Biochemist: The target is an autoinducer binding domain-containing protein from Pseudomonadota.

Target sequence: MLLRISGKSMFNWQEDLLNSLGDLTLSKAEVLDKIDNACKALGFEYYAYGQRQPLPLTKPKIIMINNYSNAWQQRYQSRNYLSFDPSIQACITGKGPIVWSHDLFKAAPEIWEEAQVHGLRVGWAQGIMDRSGYVGMLTLARSTDPLLPAELDAKQMQLRWLSQLIHLLLSPFLSLSEMEARLTEREAEVLRWTAEGKTSADISTILQISDNTVNFHIKNALNKLGSSNKTAATVKAALLGYLA

Starting minibinder sequence: MRRVRKRLIVRVKNVVPDGRDRWRQRITIIITDADTGEVLAVRRYTQTVPRTDEGNFALVRLMARLRRALLR

A model of the two together, with the target as the first chain:
Amino acid sequence: MLLRISGKSMFNWQEDLLNSLGDLTLSKAEVLDKIDNACKALGFEYYAYGQRQPLPLTKPKIIMINNYSNAWQQRYQSRNYLSFDPSIQACITGKGPIVWSHDLFKAAPEIWEEAQVHGLRVGWAQGIMDRSGYVGMLTLARSTDPLLPAELDAKQMQLRWLSQLIHLLLSPFLSLSEMEARLTEREAEVLRWTAEGKTSADISTILQISDNTVNFHIKNALNKLGSSNKTAATVKAALLGYLA
Amino acid sequence: MRRVRKRLIVRVKNVVPDGRDRWRQRITIIITDADTGEVLAVRRYTQTVPRTDEGNFALVRLMARLRRALLR
């Protein structure tokens, strides 16, 4: 038995996802299939997971994975609905999950009306913020059966749990390039002193290596982090946990 | 050295509570070589958790930390 919590039985879909979190051999397709099964077990037909990455700071990258119809995916993208979808702002600024309503979408009624044409008539969404600056959002939707307070109360902890699991399960597949940067110990040391405002000459003295060697480590760190200057590299390295 | 693909097997046993809404979880993590099934490590943890679904979040957080360590 992989997982059992005495005195509180997990549903099969919860155990499957939790075990999947510990199985580092699963493909993206296998993870997506398990997510689909979990959504259906909770009574939802559709899911969308969106992630805003912390870098670049001026225009954070946003990535979405969903099982929506191709037509709705294309419409949503071509109309740039991501930029003004009221459910996104409500999830990010609110302290808890939201249930879709006409009032929620009053500033963008076209999104509300068009989503319903594509079978997204009843919806629930939860924002997920982690310490790395990644912002996730899980949306669940179905074509019928309003999400009444009794159902919400019965499922709210399972829905929150699912949100955390999906965020964790999908994050490696969405952030692969930034998670693959590997600084040497010297490169990390040089960037740590740089973050404290030390010049190359200062660092040369501290580490007892030449200025040229310090600059070599900075250059290599820039390349590995995909950064155009040492300020950007230092911020990126700190946010991704390379400087701790 | 070859890169070892790893799998985590998690076992949880809740020890009887002190009469409140909490209990002590004893967690065993078995780290295996995903290709051979060989046990590479066994780690044990104890934590005090609510008997509610919030205890399940604590387990998820532990699993997330272990997963990140294994992915690096």

Structural biologist: All structures and outcomes here are computed predictions, with no experiment to confirm them.

Biochemist: What do R5E, R7E and F57S do to the starting binder?

Structural biologist: Predicted affinity decreases, so the start remains the running best. Binder Arg5 rests against target Thr25, Arg7 forms a salt bridge with target Asp23, and Phe57 lies on target Arg160, Trp161 and Gln164. The variant cannot be placed reliably. Charge repulsion near Asp23 and loss of the aromatic ring could both contribute.

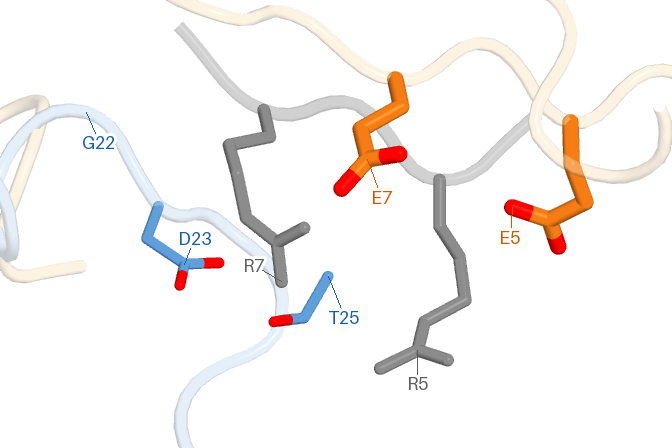
R7E and R5E overlaid on the earlier pose near target Gly22, Asp23 and Thr25, with old side chains gray, new ones orange and target residues blue. These views use one predicted model apiece and draw its polar contacts as dashes; only those that persist from model to model count as bonds in the text.

Biochemist: What about R11V, V12D and W23L?

Structural biologist: Predicted binding is improved, and all three enter the running best. None of these strand positions had a stable target contact. Now binder Val11 grazes target Leu3, and Lys13 gains contact with target Ile5, while the binder's Asp12 and Leu23 remain unengaged. These small changes do not reveal which mutation matters.

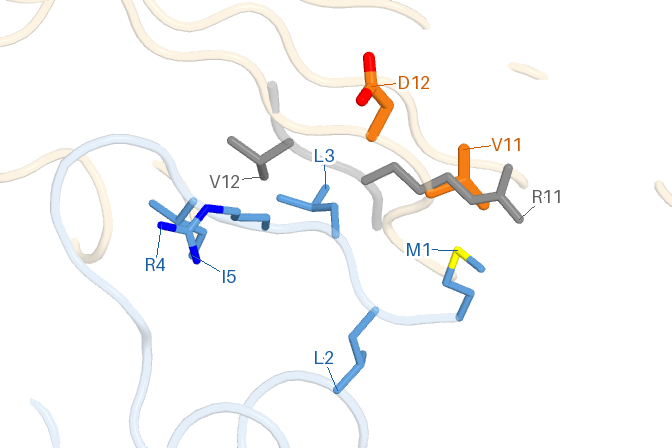
R11V and V12D beside target residues Met1 to Ile5.

Biochemist: From there, how do D12V, Y45K and N56E fare?

Structural biologist: Predicted affinity decreases sharply. Of the three, only binder Asn56 was engaged, meeting target Met10 from the helix. A charge may be unwelcome beside that methionine, although the variant gives no dependable structure to check.

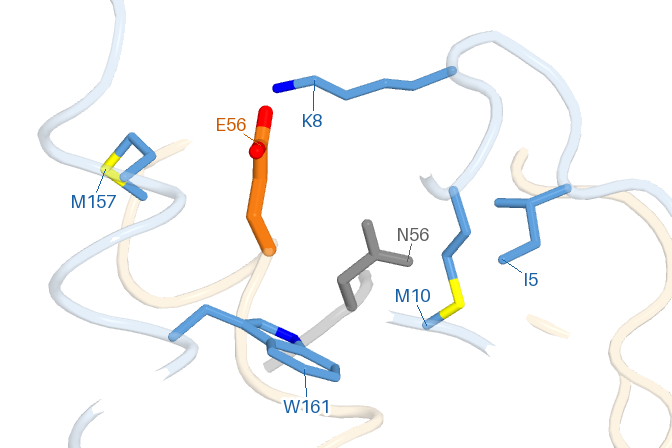
N56E overlaid on the earlier pose near target Met10, Met157 and Trp161.

Biochemist: And R7H with L71Y?

Structural biologist: The pair is predicted to be very harmful, leaving the binder's position uncertain. Histidine, shorter and mostly neutral, is unlikely to preserve the salt bridge to target Asp23. At the helix end, tyrosine may be too bulky where binder Leu71 met target Leu24.

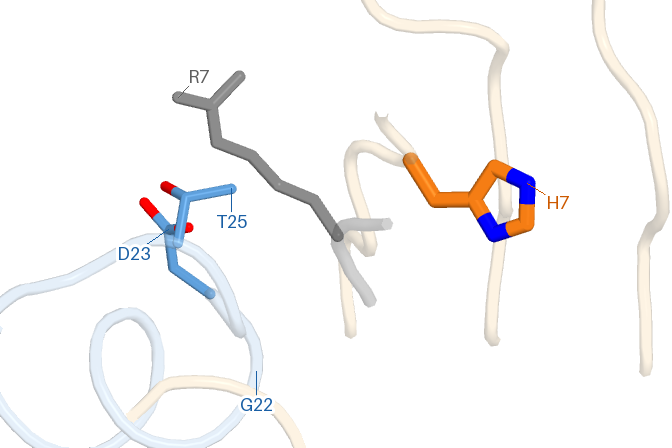
R7H overlaid on the earlier pose near target Gly22, Asp23 and Thr25.

Biochemist: What happens with K6A, N56L and L59M?

Structural biologist: Predicted binding is greatly reduced, and no clear arrangement emerges. Binder Lys6 formed a backbone-to-backbone hydrogen bond with target Leu24, which alanine could also make, though it favors strands less. The helix mutations may disturb the fit of Asn56 against target Met10 and Leu59 against target Leu18.

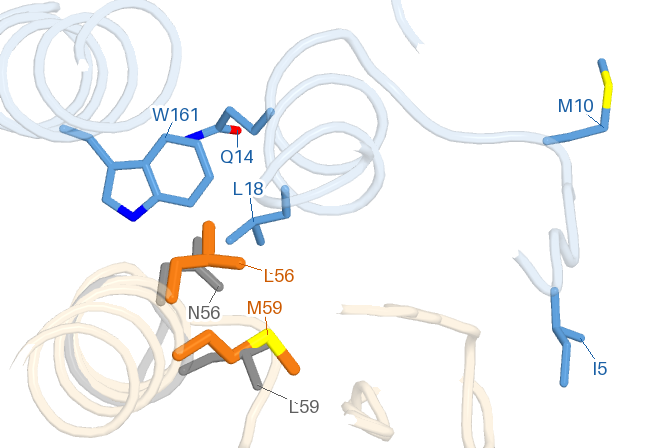
N56L and L59M with target Met10, Gln14, Leu18 and Trp161.

Biochemist: How about R7H, F57Q and M63S?

Structural biologist: There is a large decrease in predicted affinity. Binder Phe57 covered target Met157, Arg160, Trp161 and Gln164, while Met63 lay against target Leu18 and Leu21. The new contacts are uncertain, but smaller polar side chains probably cover both patches poorly, and the Arg7 salt bridge is again at risk.

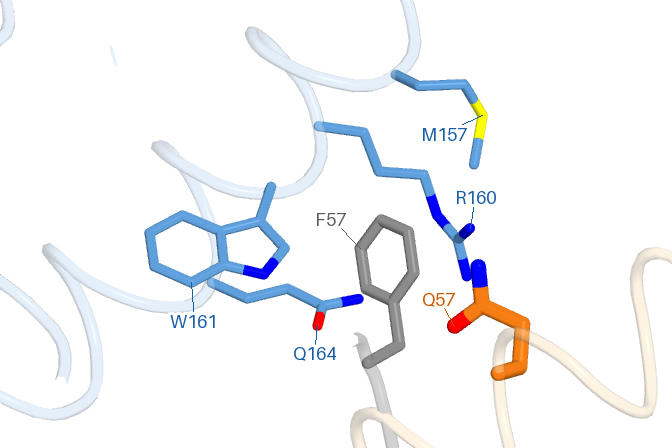
F57Q overlaid on the earlier pose near target Met157, Arg160, Trp161 and Gln164.

Biochemist: What comes of A34Y and R67F?

Structural biologist: Predicted binding is much reduced, with no trustworthy placement. Binder Ala34, in a loop, only brushed target Thr25. Binder Arg67 hydrogen-bonded to the backbone of target Leu21 and leaned on both Leu21 and Leu24. Phenylalanine's side chain cannot donate that bond, which may be part of the cost.

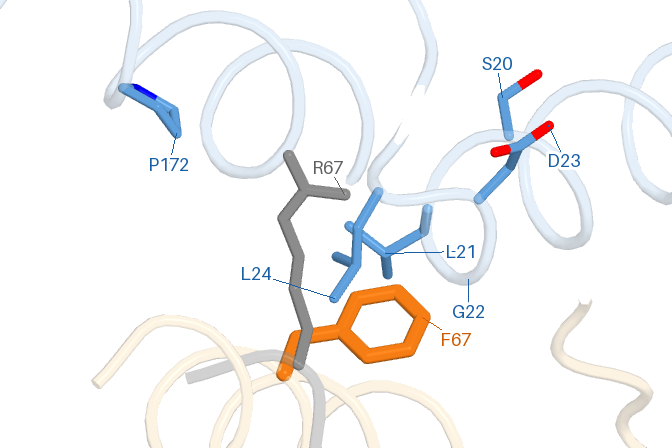
R67F overlaid on the earlier pose near target Leu21, Leu24 and Pro172.

Biochemist: Suppose the mutations are R5K, V10A and E54K?

Structural biologist: Together they are predicted to be strongly harmful. Binder Val10 touched target Leu3, and alanine offers less nonpolar surface and less support for the strand. Binder Arg5 met target Thr25, while Glu54 had no consistent partner. Without a reliable complex, the cause stays open.

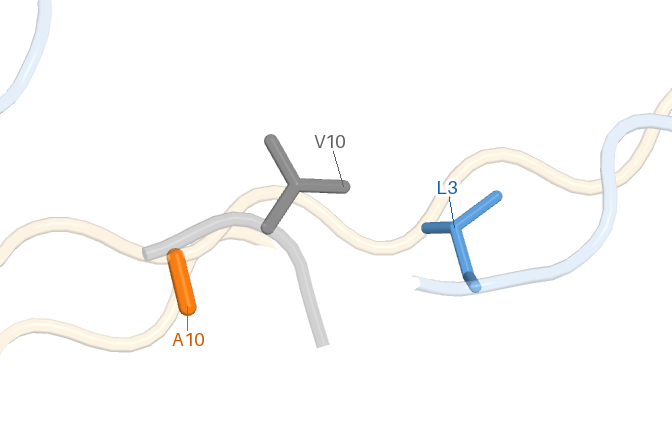
V10A overlaid on the earlier pose beside target Leu3.

Biochemist: What about A34L, V60E and M63W?

Structural biologist: Predicted affinity decreases steeply, and the binding geometry is unresolved. Binder Val60 sat against target Trp161 and Leu165, where burying a charge would probably be costly. Tryptophan at 63 might also crowd target Leu18 and Leu21. The loop mutation alters only a marginal contact.

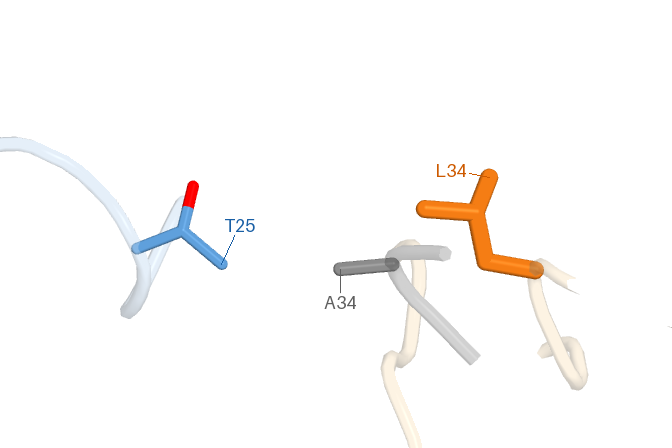
A34L overlaid on the earlier pose beside target Thr25.

Biochemist: And R5Y, K6Y and A64V?

Structural biologist: Predicted binding is severely reduced. The tyrosines replace binder residues that met target Thr25 and Leu24. Binder Ala64 sat against target Leu168, and valine is both larger and less suited to a helix. Crowding is plausible, but the modelled complex is too uncertain to show it.

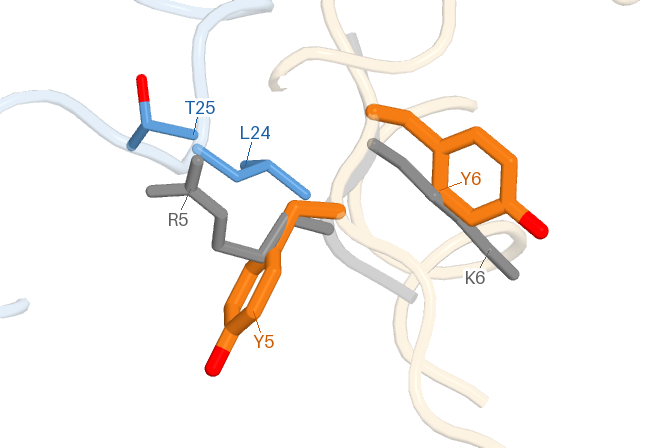
K6Y and R5Y with target Leu24 and Thr25.

Biochemist: How does the trial with K6R, K13R and L71R turn out?

Structural biologist: It is predicted to be highly harmful, with no settled binding mode. The first two mutations conserve charge where the binder met target Leu24 and Ile5. L71R puts a charge into a hydrophobic contact with target Leu24, making it my main suspect, though it is not isolated.

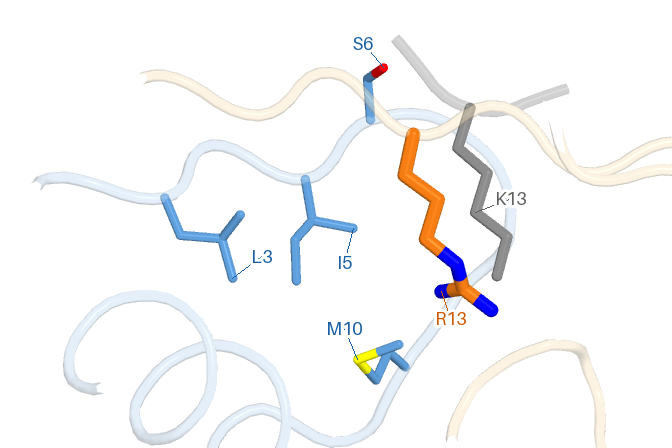
K13R with target Leu3, Ile5, Ser6 and Met10.

Biochemist: What do R7N and F57I do?

Structural biologist: Predicted affinity decreases greatly, so the running best still carries only R11V, V12D and W23L. Asparagine cannot form a salt bridge with target Asp23. Isoleucine stays hydrophobic but may not match a flat ring against target Arg160 and Trp161. Neither new side chain can be located with confidence.

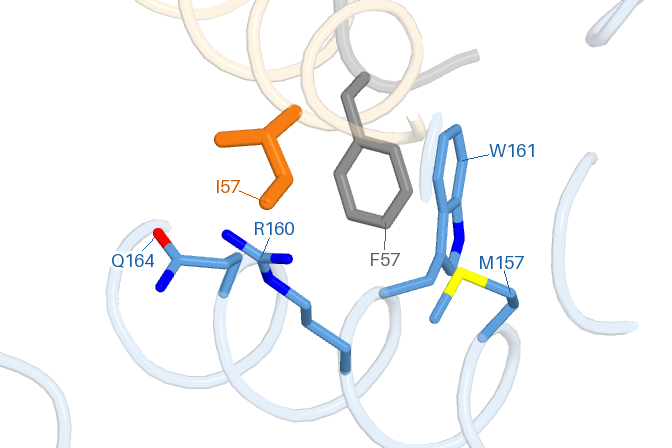
F57I with target Met157, Arg160, Trp161 and Gln164.

Biochemist: What about V11R and M63Y?

Structural biologist: Predicted affinity increases greatly, making this the running best. Like methionine, binder Tyr63 lies against target Leu18, but it adds hydrogen bonds to the backbone of target Leu18 and Leu21. The restored Arg11 only skims target Phe11 and Glu15.

The binder also shifts. Its Arg5 gains a hydrogen bond to target Thr25, Arg7 meets target Gly22, and Leu8 moves its packing from target Gly22 to Leu24. Binder Lys13 leaves target Ile5, and Arg67 stops leaning on target Leu21. Tyrosine's combination of ring and hydroxyl is an appealing explanation, but the two mutations cannot be separated.

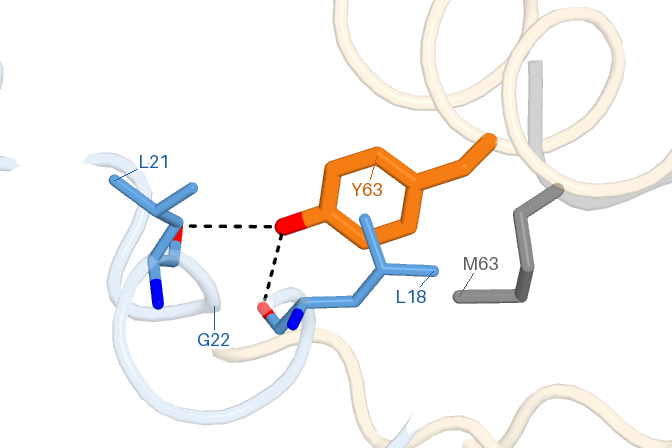
M63Y with target Leu18, Leu21 and Gly22.

Biochemist: On that design, how do D12V, K13R and N56P fare?

Structural biologist: Predicted binding is reduced, and they are not kept. Binder Pro56 retains the backbone hydrogen bond to target Trp161 and adds contacts with target Met10 and Met157. Binder Val12 only grazes target Glu15. Target Phe11 loses binder residues 10 and 13 while gaining Asn14, so poorer strand packing may outweigh the new helix contacts.

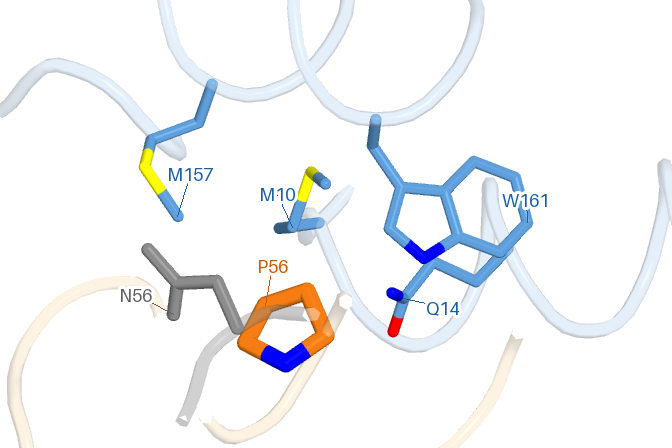
N56P with target Met10, Gln14, Met157 and Trp161.

Biochemist: And N56T with V60W?

Structural biologist: That combination is predicted to be very harmful and yields no credible docking. Binder Val60 was already surrounded by target Trp161, Gln164, Leu165 and Leu168, so tryptophan probably lacks room. Branched threonine could also unsettle the helix where residue 56 bonded to target Trp161.

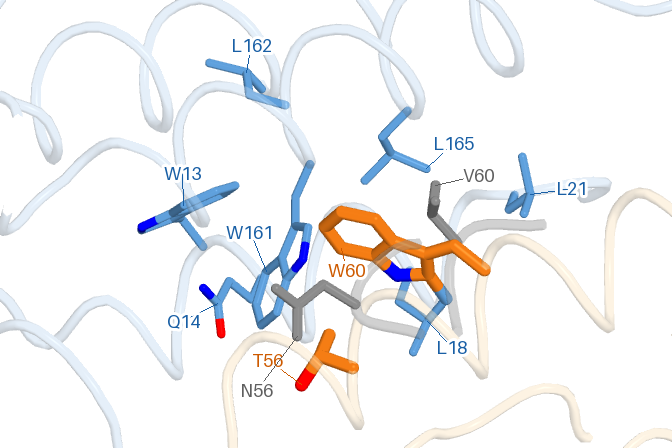
V60W and N56T overlaid on the earlier pose near target Leu18, Trp161 and Leu165.

Biochemist: What follows from K6R, L8V and D21E?

Structural biologist: Predicted binding is essentially unchanged, and the running best stays. Binder Arg6 and Val8 keep the backbone hydrogen bonds with target Leu24 and Gly22, respectively, and both touch Leu24. Loop residue 21 remains unengaged. Binder Arg5, Arg7 and Val10 lose some contacts, but the preserved backbone pairing may explain the tolerance.

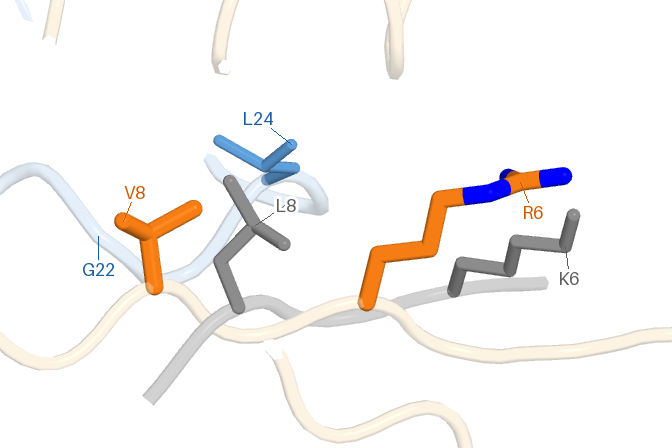
L8V and K6R near target Gly22 and Leu24, with the old binder overlaid on the new pose.

Biochemist: What about D12V with V60A?

Structural biologist: Predicted affinity increases, and both are kept. Binder Asp12 only brushed target Phe11 and Glu15, whereas Val12 rests on Phe11 and hydrogen-bonds through its own backbone to Glu15. Binder Asn14 and Leu23 also reach target Phe11 as Val10, Lys13 and Leu59 leave it, and Lys6 gains packing against target Leu24.

Binder Ala60 keeps only the contact with target Trp161, perhaps letting the helix sit more comfortably. D12V also appeared in two losing trials, but with other mutations, so neither change earns sole credit.

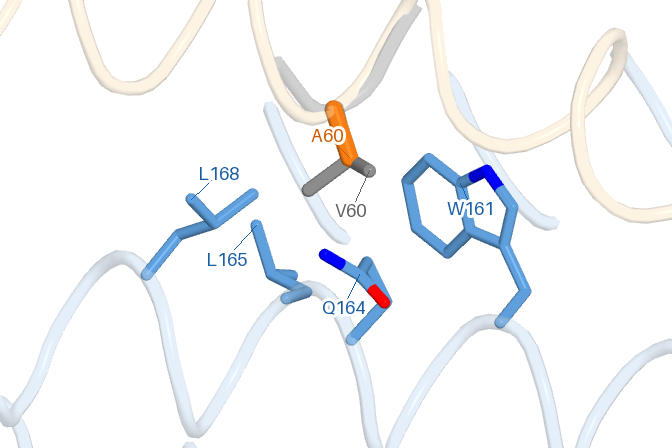
V60A with target Trp161, Gln164, Leu165 and Leu168.

Biochemist: Which design is best overall?

Structural biologist: That one, with a confidently modelled interface and predicted binding greatly improved over the start. Positions 11 and 12 have reverted, leaving W23L, V60A and M63Y.

Final sequence: MRRVRKRLIVRVKNVVPDGRDRLRQRITIIITDADTGEVLAVRRYTQTVPRTDEGNFALARLYARLRRALLR

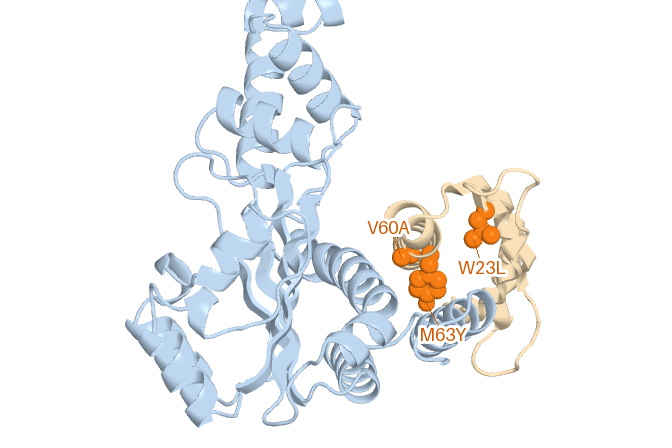
The final complex, with the target pale blue, the binder pale orange and side chains that differ from the start as orange spheres.

Biochemist: So what does this target want from a binder?

Structural biologist: The predictions favor a strand and a helix working together. On the strand, binder positions 6 and 8 pair with the backbone of target Leu24 and Gly22 and appear to tolerate conservative changes. Arginines at 5 and 7 suit target Asp23, with Arg5 supplying the final salt bridge. Binder Val10 meets target Leu18, while nonpolar Val12 and Leu23 help cover target Phe11.

Along the helix, they favor Asp53 opposite target Arg160, aromatic Phe57 against target Trp161, and small residues at 60 and 64 facing target Trp161 and Leu168. Binder Tyr63 and Arg67 supply hydrogen bonds to the target backbone around Leu21, while Leu59 covers target Leu18, and Leu70 and Leu71 cover target Leu24.

The predictions argue against charge or great bulk at binder position 60, losing the ring at 57, and replacing Arg7, Asn56, Arg67 or Leu71. Because every trial combines mutations, each of these preferences remains an inference.